# Side-chain swaps in a minibinder against an Acinetobacter peptidase-domain protein

A binder that settles on exposed β-strands has to cover hydrophobic side chains while accommodating the polar and charged groups among them, which would otherwise be satisfied by water. That was the problem posed by this site on a Peptidase S24/S26A/S26B/S26C domain-containing protein from Acinetobacter, where strands are bordered by loops and a stretch of helix.

Target sequence, possibly one domain of the protein: MNKSNLTQQPSNDKSDFLAGDVVVFTDPKKPDHLMTVHKVQGDGVLLNGNRSFALAHLIRAATVAEVLAKRRLTAAEQALAEVP

The starting design was a 93-residue minibinder that met the site with its first two helices.

Starting sequence: SKPTLEQSLEVLVSIVLRALKKGYINKDQAEYIAVVALKALEAIDKNPGEEPTKEDEKILKAAFEKFAKKYPKIKKHVAEIKGELYKFIFLGQ

Computed backbone of the complex, before any changes:
């Protein structure tokens, strides 16, 4: 086990988005459409082939259910989608 | 010569993130200016030619006028962001 936690800072999920990742805004008041990461630069994330921009801490990875639904889902909708 | 879209976007994101870190703009303002300026940079990139033109300058100016109208209280910081981006695109800085 690496004893040093000094390298844990790069493992922050918000800062670890990669090109091609499918993401949504976490704020329900923002648009609910899926977005695709084009480029990450610090806290800045360019989306949908340079067509929009978001701060990394304001977005999250879309779930499988959200990819299938093609939009952000509420917690209730997510719970329903997980039922077989 | 006119920078590539990727070069201009990298500079734009750097400028916006710096302004956000210094507290000159808030998170909603950062998102707004980045999107508006990004669309302007995309339009400039689609214009033909190796050198920036007066049309390119007009496109950038219009984008920042839109931002300044939406957020008049921070128009000084809007002007600073525009100036940095302008220097990069049109003055090779």
């Amino acid at each position: 086990m690496n004893k040093s936690n000094l390298t844990q800072q790069p493992s922050n999920d918000k800062s670890d988005f990669l090109a091609g990742d499918v993401v949504v805004f976490t704020d329900p008041k923002k648009p609910d459409h899926l977005m695709t990461v084009h480029k990450v630069q610090g806290d800045g994330v360019l989306l949908n082939g340079n067509r929009s921009f978001a701060l990394a801490h304001l977005i999250r990875a879309a779930t499988v259910a959200e990819v299938l639904a093609k939009r952000r889902l509420t917690a209730a909708e997510q719970a329903l989608a997980e039922v077989p | 010569s006119k920078p590539t879209l990727e070069q201009s976007l990298e500079v734009l994101v750097s400028i916006v993130l710096r302004a956000l870190k210094k507290g000159y703009i808030n998170k909603d303002q950062a998102e707004y200016i980045a999107v508006v300026a990004l669309k302007a940079l995309e339009a400039i990139d689609k214009n033909p030619g190796e050198e920036p033109t007066k049309e390119d300058e007009k496109i950038l100016k219009a984008a920042f006028e839109k931002f300044a109208k939406k957020y008049p209280k921070i128009k000084k910081h809007v002007a600073e962001i525009k100036g940095e981006l302008y220097k990069f695109i049109f003055l090779g800085q």

All structures and binding effects described here were computed, and only experiments could confirm them. Each variant carried one swap and was compared with the parent sequence, meaning the best design up to that point.

## L38S

Leu38, on the binder's second helix, lay against target Asn50, Arg51 and Ser52. With serine in its place, the design was predicted to bind worse. No reliable bound arrangement emerged, but a small hydroxyl side chain would plausibly leave bare much of the surface that leucine had covered.

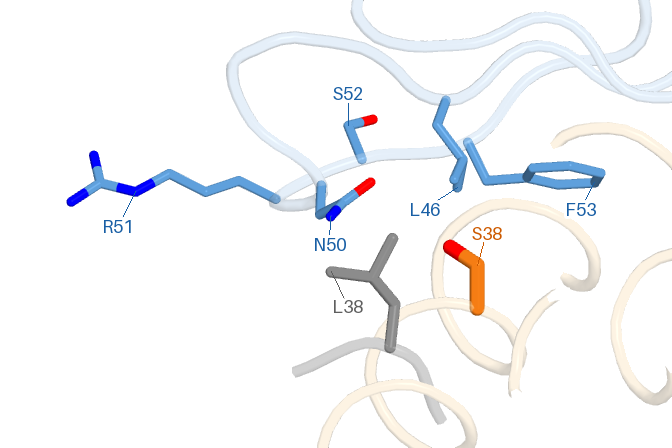
Close-up of L38S near target Asn50, Arg51 and Ser52, with the old side chain gray, the new one orange and target residues blue. Here and below, any dashes link polar atoms that lie close in one sampled model; the discussion ignores those that don't recur across predictions.

## E10N

In the first helix, binder Glu10 shared a backbone hydrogen bond with target Gln41. When it became asparagine, the modelled interface deteriorated. The binder's placement was uncertain, so the cause could only be inferred: the shorter, neutral amide gave up a negative charge near target Lys39.

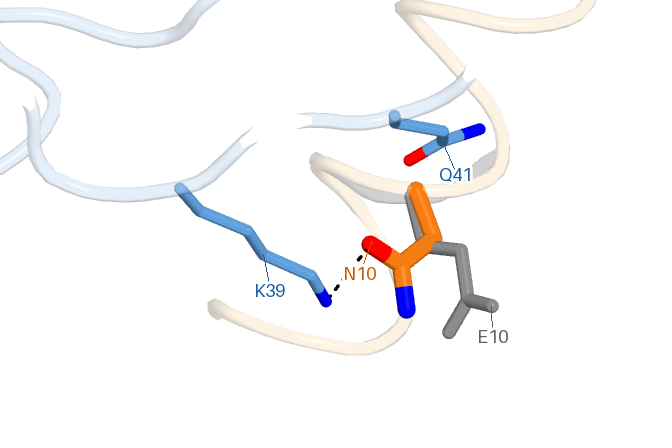
The E10N swap beside target Lys39 and Gln41.

## E10K

Lysine reversed the charge of the same binder Glu10, the hydrogen-bond partner of target Gln41. This variant was predicted to bind worse, and the starting design remained the parent sequence. There was no dependable complex to inspect, although repulsion from target Lys39 may have added to the cost of removing the acid.

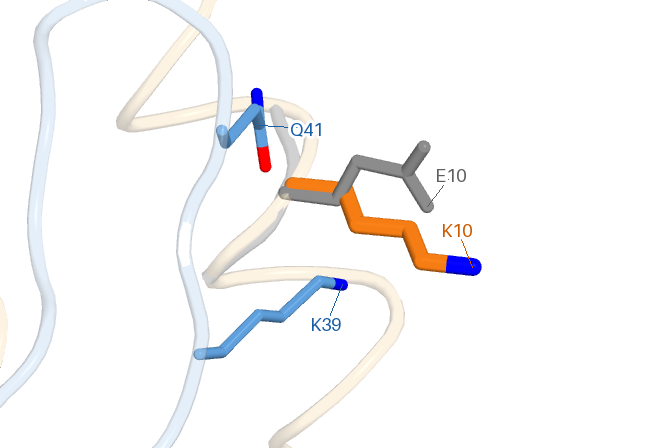
The E10K variant laid onto the earlier design's pose, with target Lys39 and Gln41.

## K27D

Binder Lys27, in the second helix, rested on target Leu55 and His57 and hydrogen-bonded to the histidine. Aspartate took its place, and the modelled interface improved greatly. Asp27 kept a hydrogen bond to His57 and touched target Leu55 and Leu58, while binder Leu9 lost contact with target Leu46. A short carboxylate may hold the histidine at less cost in flexibility than a long lysine, and its charge may suit a site that includes target Lys30. K27D was carried forward.

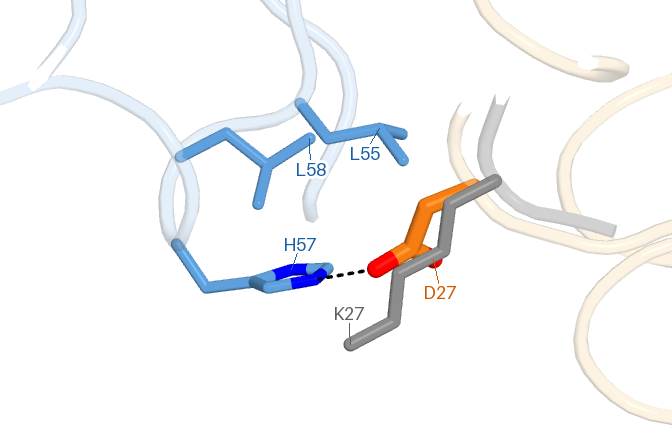
The K27D swap with target Leu55, His57 and Leu58.

## L17T

Threonine replaced binder Leu17, a first-helix residue lying over target Asp43 and Gly44. Predicted binding was far worse than for the new parent sequence, and the binder found no well-defined position. Glycine leaves the target backbone exposed, and leucine probably fitted that spot in a way the shorter, β-branched threonine could not.

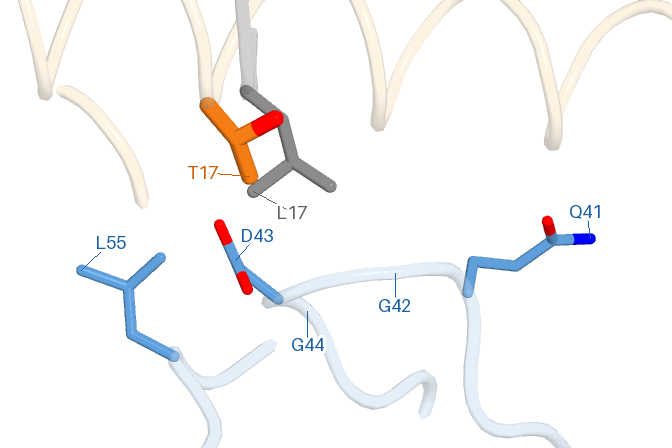
The L17T swap facing target Gln41, Gly42, Asp43 and Gly44.

## E31D

In the parent sequence, Glu31 of the binder's second helix formed a salt bridge with target Lys30, hydrogen-bonded to the backbone of target Leu55, and lay against target Phe53, Ala54, Leu55 and Leu58. Shortening it to aspartate made the modelled interface deteriorate sharply, leaving no trustworthy complex. Since the charge was unchanged, reach was the likely issue: with one methylene fewer, the carboxylate might not meet both polar partners.

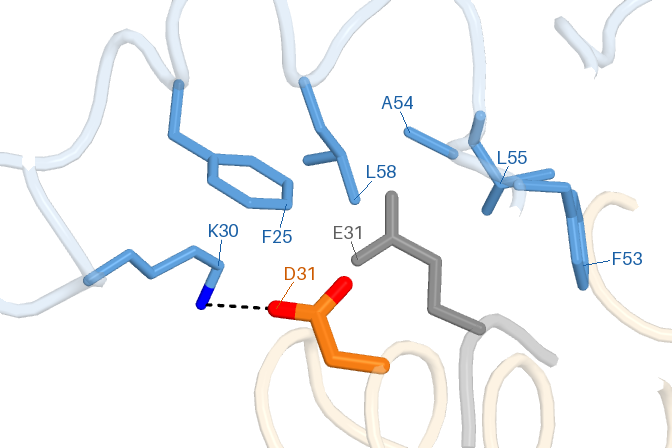
The E31D swap among target Lys30, Phe53, Ala54 and Leu55.

## E31Y

Tyrosine was next substituted for binder Glu31, the link to target Lys30 and the Leu55 backbone. The variant was predicted to bind worse. Its ring settled against target Phe25 and Phe53, and binder Leu9 regained target Leu46, but the salt bridge and backbone hydrogen bond were gone. Aromatic packing apparently repaid only part of that loss.

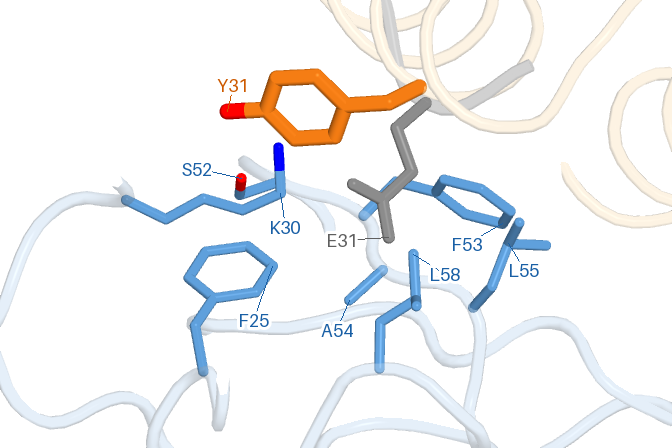
The E31Y swap with target Phe25, Lys30, Phe53 and Leu55.

## L17F

This swap put phenylalanine where binder Leu17 covered target Asp43 and Gly44. The modelled interface deteriorated severely, and the binder could not be placed with confidence. The rigid ring may have been too bulky so close to the target backbone. Together with the threonine result, this suggested that the position depended on shape as well as hydrophobicity.

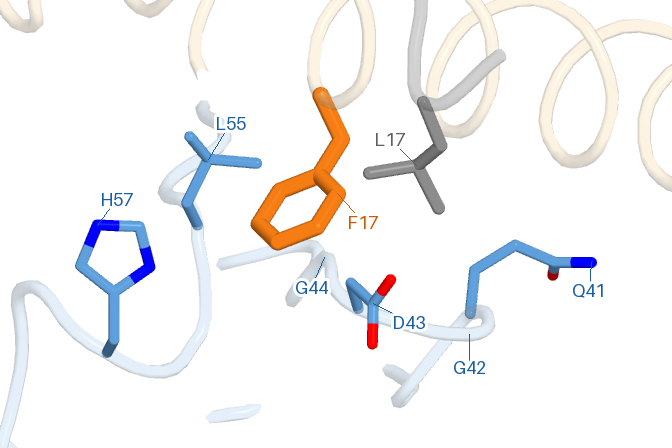
The L17F swap near target Asp43, Gly44, Leu55 and His57.

## E31V

Binder Glu31, which stretched from target Lys30 to the strand bearing Phe53 and Leu55, was changed to valine. The prediction was for worse binding. Val31 touched only target Leu55, so it seemed to preserve a little hydrophobic contact while offering nothing to either of glutamate's polar partners.

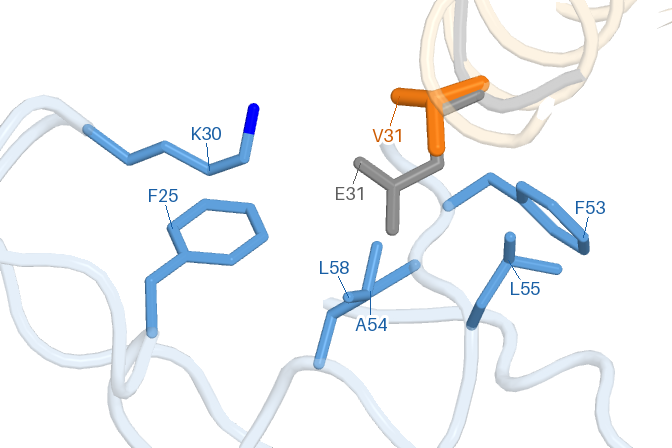
The E31V swap alongside target Lys30, Phe53 and Leu55.

## S14Y

Ser14, on the binder's first helix, hydrogen-bonded to target Gln41. A tyrosine here gave a design predicted to bind far worse. The new residue only grazed Gln41, and the hydrogen bond disappeared. Tyrosine also has a hydroxyl, but presumably carried it too far from the helix to serve so close a partner.

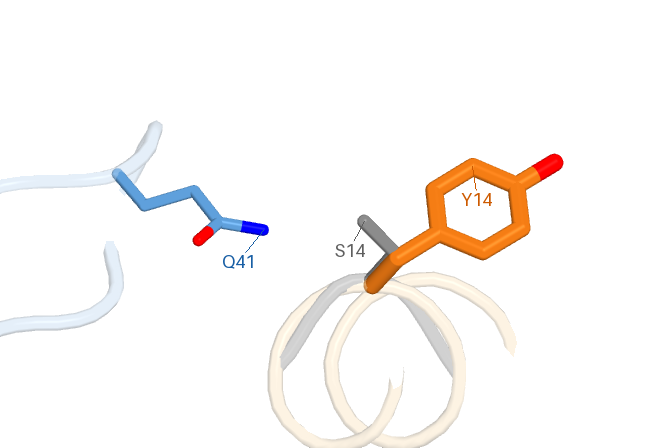
The S14Y swap next to target Gln41.

## E31A

Alanine cut binder Glu31 back to a methyl group at its meeting point with target Lys30, Phe53, Ala54, Leu55 and Leu58. The modelled interface deteriorated greatly. Ala31 made no lasting contact with the target; elsewhere, binder Glu10 gained a salt bridge to target Lys39 and binder Leu38 lost target Arg51. Alanine probably fared worse than tyrosine or valine because it supplied no substitute packing.

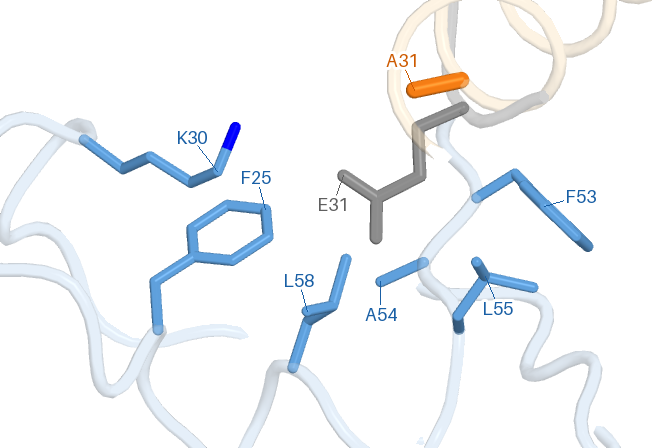
The E31A swap opposite target Lys30, Phe53, Leu55 and Leu58.

## D27G

Binder Asp27, hydrogen-bonded to target His57 and in contact with target Leu55 and Leu58, was exchanged for glycine. The variant was predicted to bind worse. Gly27 merely brushed Leu55 and made no bond to the histidine. The missing side chain was the simplest explanation, though glycine may also have loosened the helix.

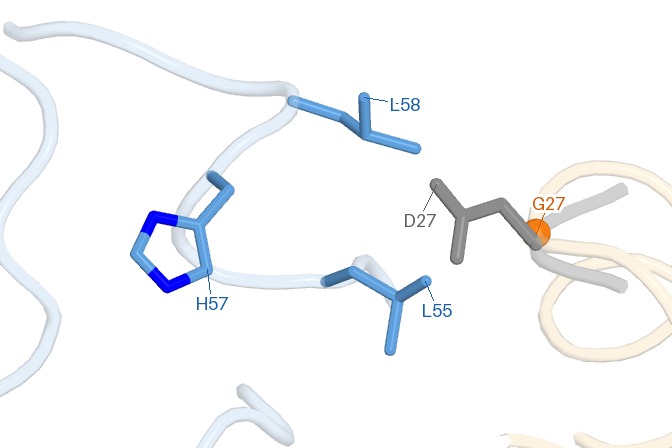
The D27G swap by target Leu55, His57 and Leu58.

## E65K

Glu65 sat on the binder's third helix, with no persistent target contact. Swapping it for lysine left the modelled interface essentially unchanged, and the swap was not kept. Lys65 did not engage the target either, so the charge at this distance probably mattered little.

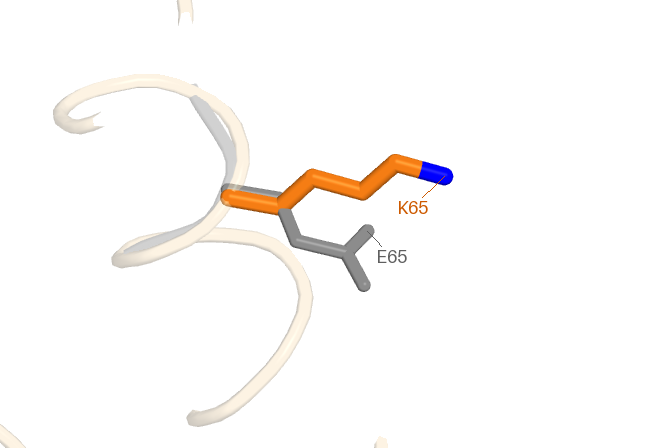
The E65K swap, with no target residue close enough to be drawn.

## D27L

Leucine, similar to aspartate in branching but nonpolar, replaced binder Asp27 beside target Leu55, His57 and Leu58. Far worse binding was predicted, with no convincing bound arrangement. Despite the two target leucines nearby, this position seemed to need a polar partner for His57, and leucine's extra bulk may also have fitted poorly.

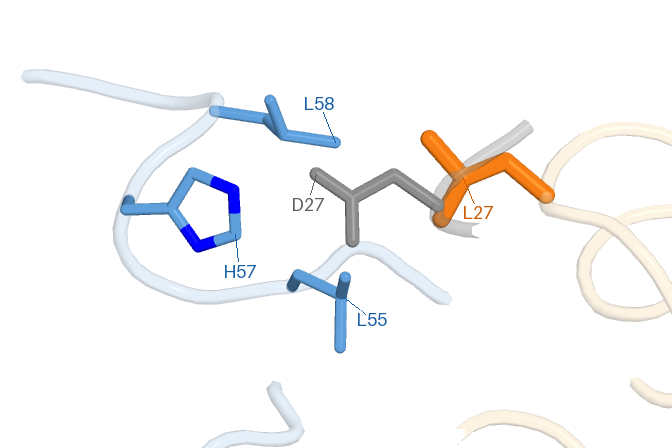
The D27L swap near target Leu55, His57 and Leu58.

## L9A

In the parent sequence, Leu9 of the binder's first helix touched only target Asn50. It was trimmed to alanine, and the modelled interface improved. Ala9 contacted both Leu46 and Asn50 of the target. Along the same helix, binder Leu5 reached target Asn50, binder Glu6 hydrogen-bonded to target His38, and binder Glu10 formed a salt bridge with target Lys39. In exchange, binder Leu17 lost target Asp43 and binder Leu38 lost target Arg51.

A smaller residue that brings its neighbours into contact suggests that the helix had settled closer to the strands at that end. L9A joined K27D in the parent sequence.

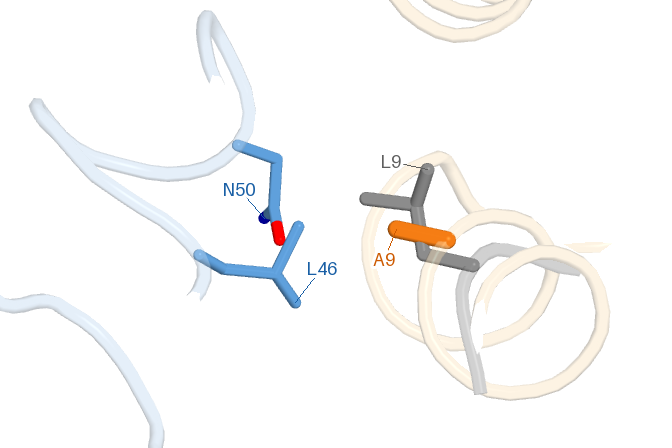
The L9A swap with target Leu46 and Asn50.

## L20D

Binder Leu20, late in the first helix, leaned on target Leu55. With aspartate there, the design was predicted to bind about as well as before, and leucine was retained. Asp20 scarcely reached Leu55, which implied that this contact contributed little, perhaps because it lay at the rim where a charge could stay solvated.

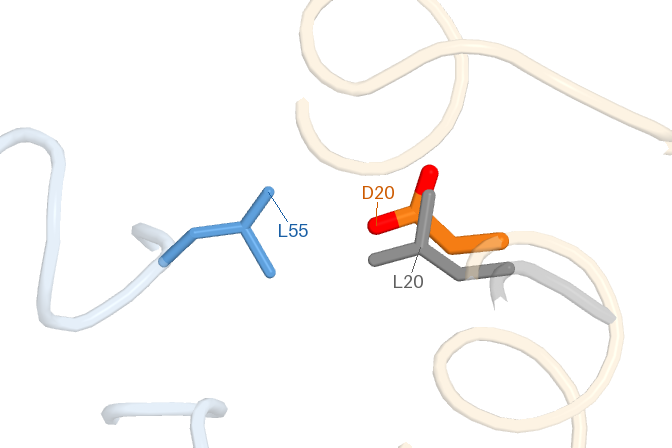
The L20D swap beside target Leu55.

## D27M

Binder Asp27 now touched target Leu55 and still hydrogen-bonded to target His57. On its replacement by methionine, the modelled interface deteriorated. Met27 lay against both residues but lacked the hydrogen bond. Binder Asp28 also lost a salt bridge to target Lys30 and binder Ala9 lost target Leu46, while binder Glu42 gained contact with target Arg51. The flexible chain was apparently easier to accommodate than leucine, yet its packing did not seem to replace aspartate's polar interaction.

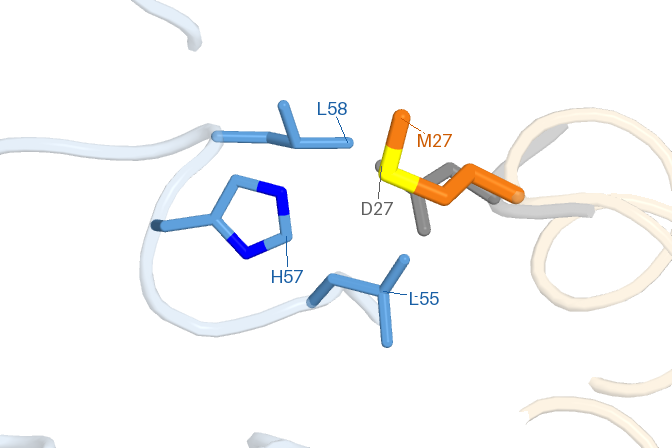
The D27M swap facing target Leu55, His57 and Leu58.

## L38N

Asparagine was substituted for binder Leu38, which by now rested on target Leu46 and Ser52. This variant was predicted to bind far worse. Asn38 made only glancing contact with target Leu46, Asn50 and Phe53. Binder Glu6 lost its hydrogen bond to target Asn50, and binder Ala9 parted from target Leu46. New packing by binder Glu10, Leu17 and Glu42, on target Lys39, Asp43 and Arg51 respectively, did not compensate. As with serine, a polar group was probably a poor cover for this partly hydrophobic patch.

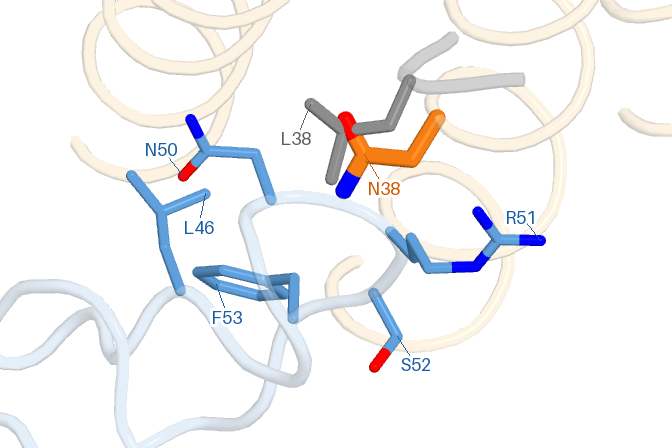
The L38N swap among target Leu46, Asn50, Ser52 and Phe53.

## The L9A/K27D design

The best design overall was L9A/K27D. It was predicted to bind far better than the starting design, and its interface was modelled with confidence.

Final sequence: SKPTLEQSAEVLVSIVLRALKKGYINDDQAEYIAVVALKALEAIDKNPGEEPTKEDEKILKAAFEKFAKKYPKIKKHVAEIKGELYKFIFLGQ

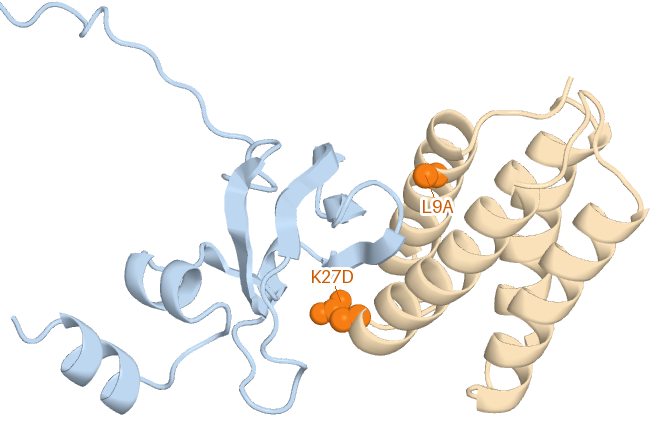
The whole final complex, with the target pale blue, the binder pale orange and the side chains changed by L9A/K27D as orange spheres.

On the binder's second helix, the predictions favored two acids. Aspartate at position 27 hydrogen-bonded to target His57 and outperformed lysine, glycine, leucine and methionine. Glutamate at position 31 reached both target Lys30 and the Leu55 backbone, and neither a shorter acid nor the uncharged replacements matched it. Further along, position 38 did best with leucine against target Leu46 and Ser52. Binder Asp28 and Glu42 made salt bridges to target Lys30 and Arg51, and binder Val13 and Ala34 met target Phe53 from the two helices, but these positions were never varied.

On the first helix, the predictions favored a close fit: alanine at position 9 against target Leu46 and Asn50, glutamate at 10 by target Lys39, serine at 14 for target Gln41, and leucine at 17 over target Gly44. Binder positions 20 and 65 each tolerated the one swap tried. The changes to avoid, by these predictions, were bulk at 9 or 14, a ring or a short β-branched residue at 17, small polar residues at 38, and loss of the acids at 10, 27 or 31.